Engineer: Which surface does the binder cover? The target is a DUF4625 domain-containing protein from Sphingobacterium, possibly just one domain of it, and the binder is a 65-residue minibinder.

Target: MNRLSLCIAVVLLTMACGKKDNPQPENELTYNGQAITLASASYIIANDYESLEVYSEDQQCMINILLSKLGNEVAQGTYTYANQNNNPNYNPSENFWYGHILVADEPVDEVVSGSVSIRKTGSNYQITFDLVAEKSTIKGRYAGPVNISP

Starting binder: MRKRVKVKIYKDGFYLIAVITDEDGDEVTIYIPLADPENLDKDFKKIAAIILKALQSAGYIVELE

Computed backbone of the complex, before any changes:
Amino acid sequence: MNRLSLCIAVVLLTMACGKKDNPQPENELTYNGQAITLASASYIIANDYESLEVYSEDQQCMINILLSKLGNEVAQGTYTYANQNNNPNYNPSENFWYGHILVADEPVDEVVSGSVSIRKTGSNYQITFDLVAEKSTIKGRYAGPVNISP
Amino acid sequence: MRKRVKVKIYKDGFYLIAVITDEDGDEVTIYIPLADPENLDKDFKKIAAIILKALQSAGYIVELE
């Protein structure tokens, strides 16, 4: 019956619109073929810059993104790498000026392009990395609290 | 295992000041004059990036303050 099928479809659509899980693992970053579990994040609001720091469980691996001074809260937006030193088009609201990743005993790997996205959802944050560093790509996501330092 | 340092970097007038503290509480303060008065923020960021890269290439995890 068309009306019964429509009622079932409406109920299913309502349930499907409620929540959708992302098949990509949360709190994981892929770098140089390695999966790194991300466990914590800090955001530093200094006088002359802002810094996002995201750490592995053992605190021995981290990714660091430096933004301009923007405000007094964790920045929200999508920020694309731009070398501020030689780029007249650098825009504090759209760009970050330095990034790198440290992994265990490997040399530091500096970001040369790509983006980071920061969004607040309730009391937590969703941070997505889509970056190119000198040696490899940095792709992943952190979902969780962010410790904010003045 | 990488060792940690805490680093506070800021401008004071025409200087970049970096305060570096190791896990034992030993502290070094570096004063670096900024050369371009028309673009102090650019010089600051350039020198700050150099300091961070140098410390981390030497094997430290840098915790900014």

Analyst: It covers a face of strands and bordering loops, where the target's Tyr49, Leu66, Trp97, Tyr98 and Leu102 lie among polar residues. The binder meets it with its first helix, its first and fourth strands and its N-terminal loop. Every structure and effect here is computed, not measured. Each design is compared with the parent sequence, meaning the best binder so far.

Engineer: If the starting binder acquires K45Y and E65H, which way would binding move?

Analyst: Sharply downward, the prediction says, with no reliable bound arrangement. Binder Lys45 hydrogen-bonds to target Ser68 and Gln84 and lies against Trp97, while binder Glu65 only grazes the target. A rigid ring may fit poorly in the flexible lysine's place, but either substitution could be responsible.

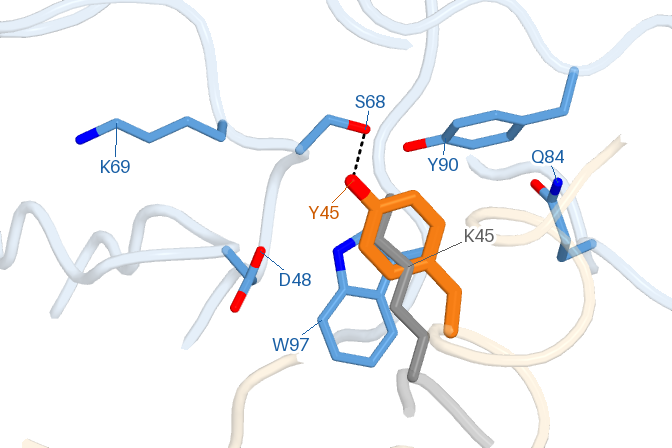
K45Y near target Ser68, Gln84 and Trp97, with the old side chain gray, the new one orange and target residues blue. The close-ups each come from a single predicted structure, whose polar contacts are dashed; the text goes by what most predictions agree on, which may be fewer bonds.

Engineer: Good or bad for binding: S57F?

Analyst: Very bad, as modelled, and the binder has no dependable placement. Its Ser57, in the first helix, only brushes target Val108. A lightly touching position need not have spare room, and phenylalanine is probably too bulky here.

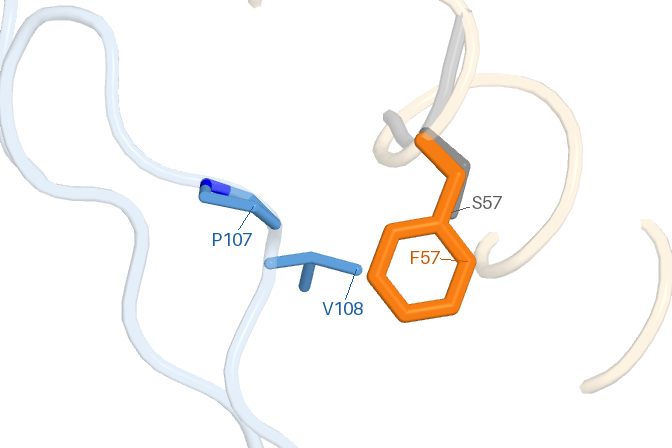
S57F laid onto the parent's pose, near target Pro107 and Val108.

Engineer: Does E65S improve binding, or is it a liability?

Analyst: It improves predicted binding and enters the parent sequence. The binder's terminal glutamate skims target Ile44, Ala46 and Tyr49, whereas serine makes a backbone hydrogen bond to that tyrosine. A small, uncharged side chain may let the chain end settle closer.

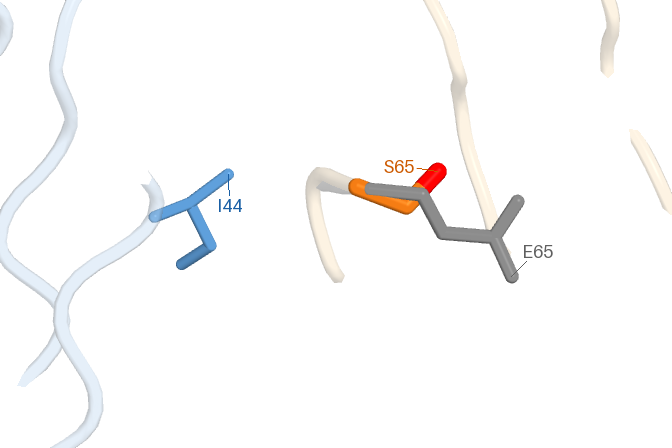
E65S beside target Ile44.

Engineer: Is binding preserved with A49V and K53V?

Analyst: No, it is predicted to fall steeply, leaving the complex uncertain. In the parent's helix, Ala49 rests against target Tyr98 and Lys53 forms a salt bridge with target Glu110. Valine adds bulk at the first site, removes the charge at the second and suits helices poorly. Any of these could contribute.

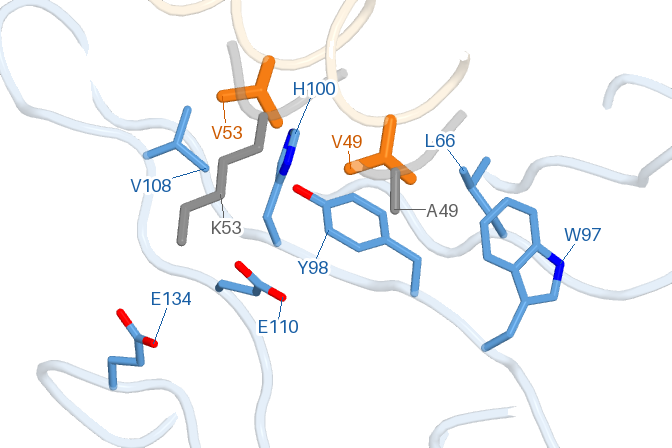
A49V and K53V near target Trp97, Tyr98 and Glu110.

Engineer: Suppose the parent sequence takes Y60R and L64E. Where would binding go?

Analyst: Far down, most likely, as no convincing complex emerges. Both sit in the binder's fourth strand. Tyr60 hardly reaches target Leu102, but Leu64 nestles against target Tyr49 and Leu66, with a backbone hydrogen bond to Glu53. Glutamate would put charge on a hydrophobic patch beside an acid, a plausible cost, though Y60R may matter too.

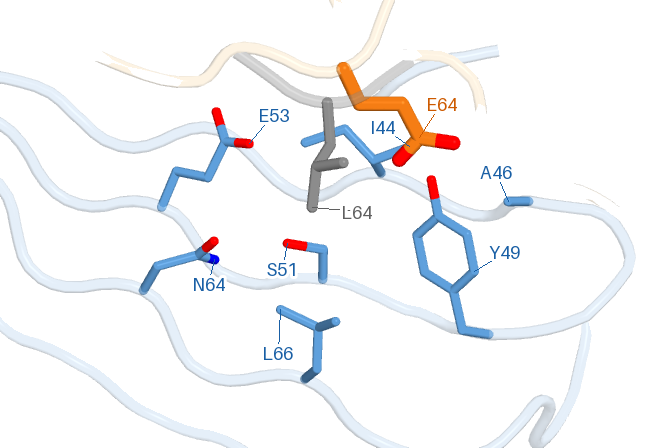
L64E laid onto the parent's pose, near target Tyr49, Glu53 and Leu66.

Engineer: Are K46N and I61M good or bad for binding?

Analyst: Good, by prediction, and both are kept. Binder Asn46 hydrogen-bonds to target Asn85, which lysine simply leaned on. In the fourth strand, Met61 retains isoleucine's contacts with target Gln60 and Leu102 and adds Tyr55 and Met62. Its longer, flexible chain seems to fill this site better. The pair shares the credit, despite binder Arg2 losing its backbone bond to Gln60.

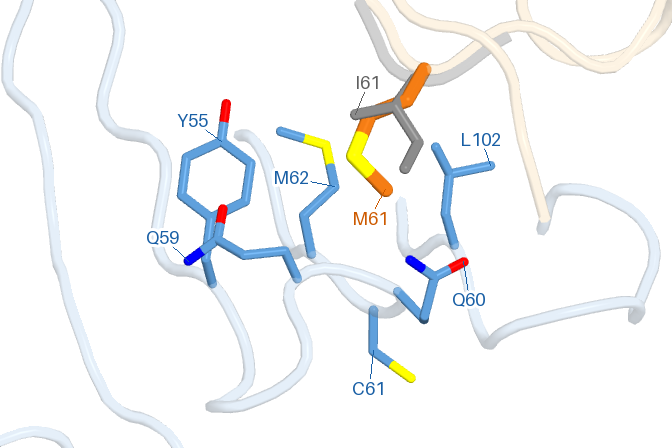
I61M among target Tyr55, Gln60, Met62 and Leu102.

Engineer: Do K45R and N46W help binding, or are they a liability?

Analyst: Together they are a predicted liability. Binder Arg45 trades the hydrogen bond to target Ser68 for one to Gln84 and reaches Tyr90. Binder Trp46 touches target Asn85 without asparagine's hydrogen bond. Elsewhere, binder Gln56 gains a bond to target Tyr98 but leaves Leu102, and binder Met61 leaves target Tyr55. The larger residues may shift the whole fit.

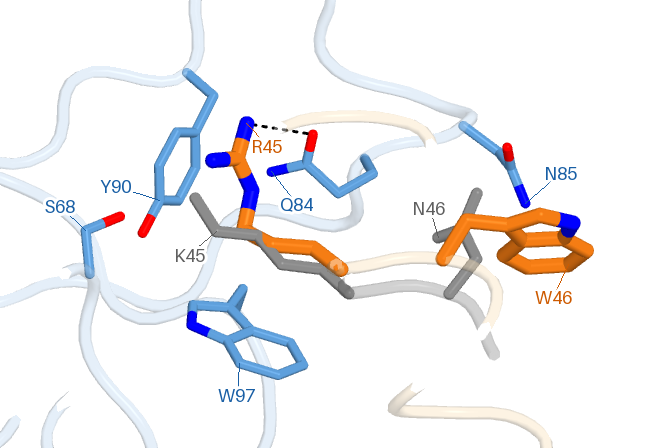
K45R and N46W near target Gln84, Asn85, Tyr90 and Trp97.

Engineer: Does binding survive K42P, S57N and L64F?

Analyst: No, the prediction is much worse and gives no trustworthy pose. Binder Lys42 lies against target Gln84 and Asn85, and proline could disturb its helix. Asn57 enlarges the binder's small residue near target Val108, while Phe64 could crowd target Tyr49 and Leu66. Their effects can't be separated.

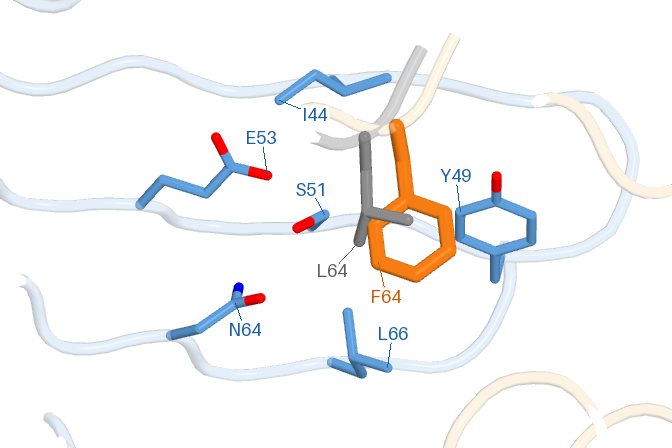
L64F near target Tyr49, Glu53 and Leu66.

Engineer: With V7A, F44Y and K45I, which direction would binding take?

Analyst: Steeply downward is the expectation, and the docking becomes unreliable. Binder Val7 has only a glancing contact with target Tyr49, so shrinking it may mainly affect the fold. Tyrosine adds a hydroxyl where binder Phe44 meets target Asp48 and Tyr49, and isoleucine cannot supply binder Lys45's bond to target Ser68. Each is a possible cause.

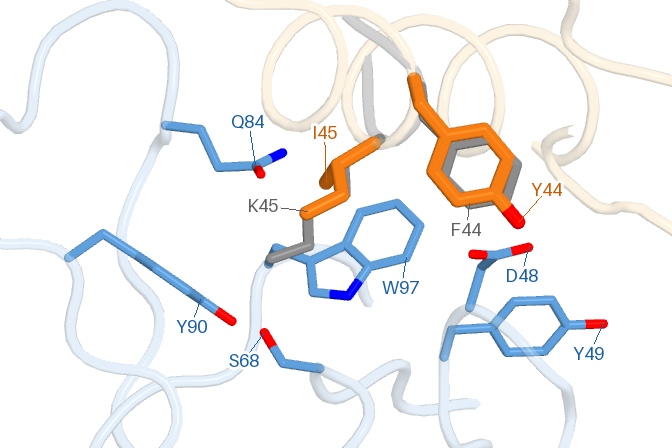
K45I and F44Y laid onto the parent's pose, near target Asp48, Tyr49, Ser68 and Trp97.

Engineer: Good or bad for binding: R2Y?

Analyst: Neither, in the prediction, so the parent sequence stands. In the binder's N-terminal loop, tyrosine keeps arginine's contact with target Leu102 and its hydrogen bond to the Glu106 backbone, losing the one to Ala104. Positive charge appears dispensable here.

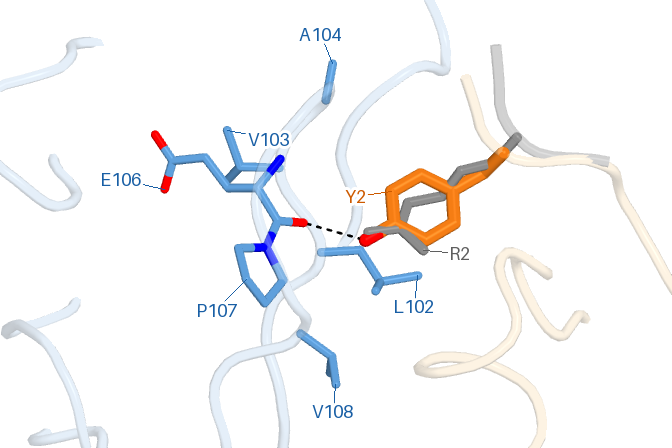
R2Y near target Leu102, Ala104 and Glu106.

Engineer: Would F14N, D26N and E63R improve binding or hinder it?

Analyst: They improve modelled binding, and all are carried forward. Binder positions 14 and 26 have no consistent target contact before or after. In the fourth strand, Glu63 barely reaches target Glu53 and Tyr55, while Arg63 lies against Tyr55 and hydrogen-bonds to it and Gln59. Replacing an acid near an acid with a long hydrogen-bond donor is the likeliest explanation, though it isn't isolated.

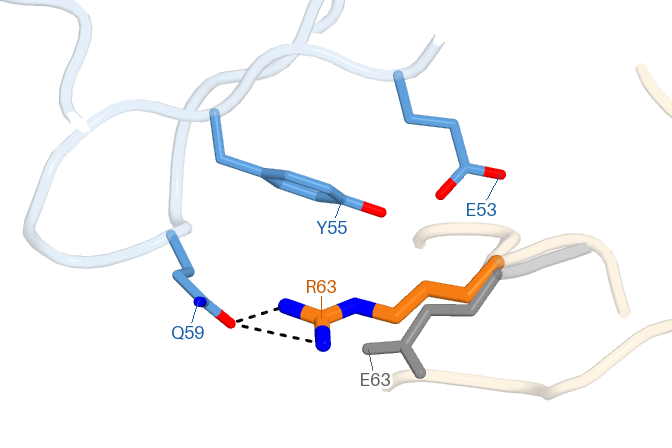
E63R near target Glu53, Tyr55 and Gln59.

Engineer: Is binding preserved with N46D and L64T?

Analyst: No, it is predicted to be reduced. Binder Asp46 still hydrogen-bonds to target Asn85, and binder Lys42 now does too. Binder Thr64 adds hydrogen bonds to target Ser51 and Glu53 but loses leucine's contact with Leu66. The added bonds may not repay that hydrophobic contact, or aspartate's charge may suit this acidic target poorly.

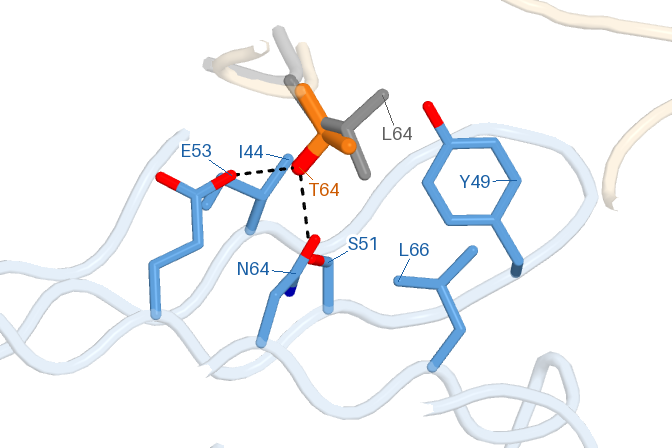
L64T near target Ser51, Glu53 and Leu66.

Engineer: If the parent sequence acquires Q56K and R63E, how would binding move?

Analyst: A long way down, most likely. In the helix, binder Lys56 swaps glutamine's hydrogen bond to target His100 for one to Asn64, staying against Leu102 and Val108. Binder Glu63 gives up arginine's bonds to target Tyr55 and Gln59, and the N-terminus loses contact with target Gln60 and Ala104. This fits a preference for arginine at 63, although lysine near hydrophobic residues may also cost something.

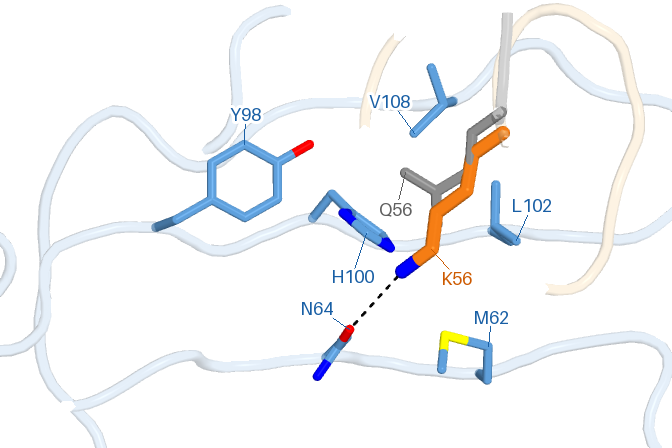
Q56K near target Asn64, His100, Leu102 and Val108.

Engineer: Are R2Y and Q56A together good or bad for binding?

Analyst: Good, as computed, and both join the parent sequence. Binder Tyr2 stays against target Leu102 and bonds to the backbone of Glu106 and Val108, where arginine used Ala104 and Glu106. Binder Ala56 gives up target His100 and Leu102, keeping only Val108. Meanwhile the binder's Leu52 meets target Leu66, its Lys53 backbone bonds to target Tyr98, and its Met61 reaches target Cys61. Alanine may let the helix seat more closely. R2Y alone was neutral in an earlier parent, which points to Q56A or the combination.

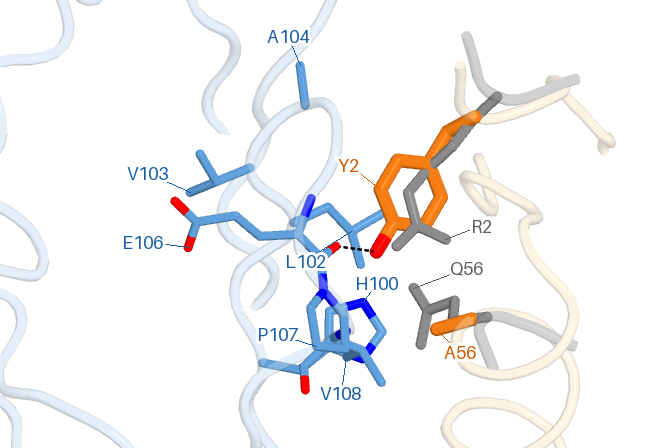
R2Y and Q56A near target His100, Leu102, Glu106 and Val108.

Engineer: Do Y2V and K45R improve binding, or are they a liability?

Analyst: Neither; they are predicted to be neutral and aren't kept. Binder Val2 leaves tyrosine's partners for target Gln60 and Ala104. Binder Arg45 again exchanges target Ser68 for a bond to Gln84, touching Tyr90 and Trp97. Other gains, such as binder Ala49 against target Trp97, seem to offset losses such as binder Lys53's salt bridge to target Glu134. Arginine's tolerance here casts suspicion on N46W in the earlier pair.

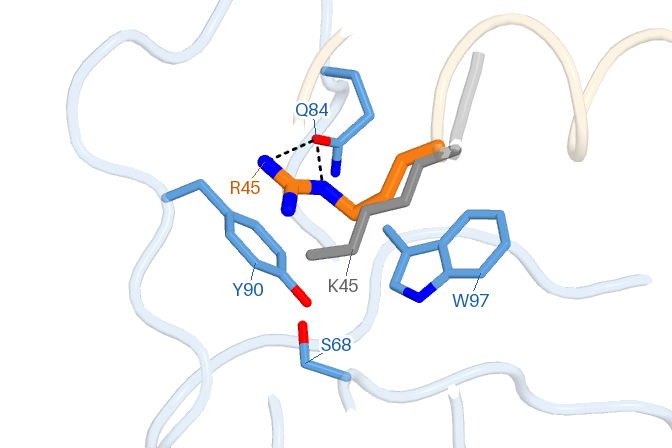
K45R near target Ser68, Gln84, Tyr90 and Trp97.

Engineer: Does binding hold up with Y10Q, D41N and R63P?

Analyst: No, it is expected to drop sharply, with no credible placement. Binder Tyr10 only skims target Asp48, and binder Asp41 makes no lasting contact. Proline removes binder Arg63's contacts with target Tyr55 and Gln59 and lacks the backbone NH used in strand pairing. That makes it the main suspect, though the others may affect the fold.

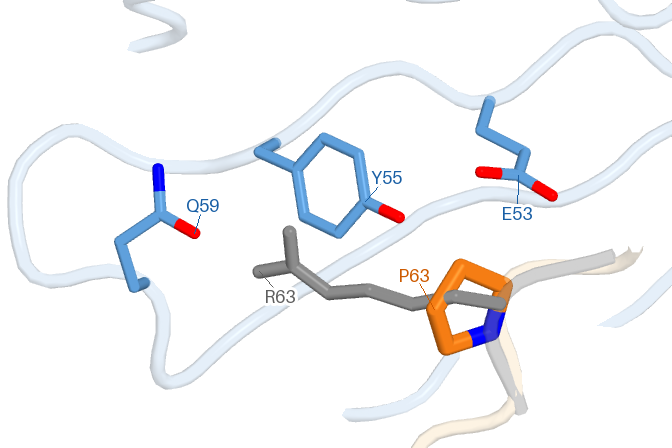
R63P near target Glu53, Tyr55 and Gln59.

Engineer: And with K42Y and A48G, which way would binding go?

Analyst: Strongly downward, by prediction, and the bound position is unresolved. Binder Lys42 rests against target Asn85, and binder Ala48 against target Trp97. Glycine removes the methyl group touching that ring and tends to loosen helices, while tyrosine may crowd the target's loop. Either could explain it.

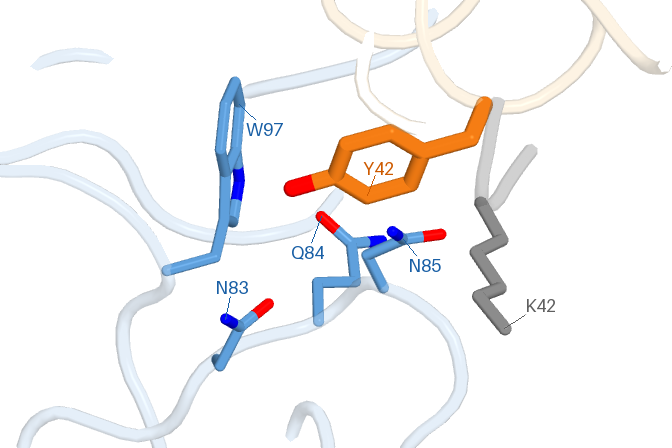
K42Y near target Gln84, Asn85 and Trp97.

Engineer: Which design comes out best overall?

Analyst: The one carrying R2Y, F14N, D26N, K46N, Q56A, I61M, E63R and E65S. It is predicted to bind far better than the starting binder, with a confidently modelled interface.

Final binder: MYKRVKVKIYKDGNYLIAVITDEDGNEVTIYIPLADPENLDKDFKNIAAIILKALASAGYMVRLS

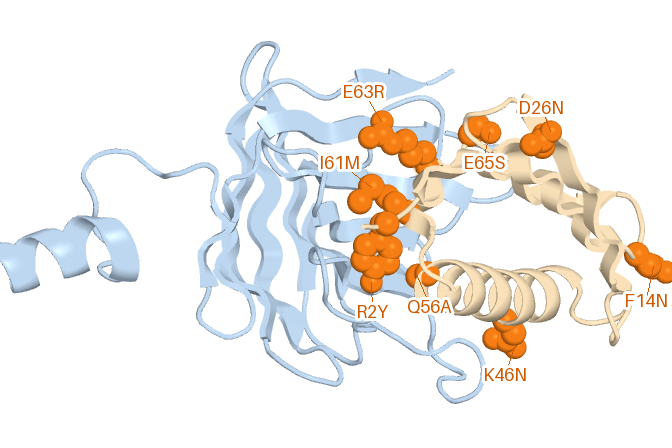
The final complex, with the target pale blue, the binder pale orange and side chains that differ from the start as orange spheres.

Engineer: So what does this target want from a binder?

Analyst: The predictions favor a close-fitting helix, with small residues at binder positions 48, 49, 56 and 57 facing target Trp97, Tyr98 and Val108. Binder Phe44 and Leu52 supply hydrophobic contact with target Tyr49 and Leu66. Around these, they favor lysine or perhaps arginine at 45, asparagine at 46 for target Asn85, and lysine at 53 for target Glu110 and Glu134.

In the binder's fourth strand, they favor flexible, hydrophobic Met61 against target Met62 and Leu102, Arg63 toward target Tyr55 and Gln59, and Leu64 against target Tyr49 and Leu66, followed by a small Ser65. Binder Arg4 and Lys11 hold target Gln59 and Asp48, though neither is varied, and position 2 appears tolerant.

They disfavor bulk at 57 and, less certainly because the substitutions come in groups, proline or glycine in the contacting helix, proline or an acid at 63, and replacing Leu64 or the positive residues at 45 and 53. Extra hydrogen bonds alone don't guarantee better predicted binding; a close fit seems to count for more.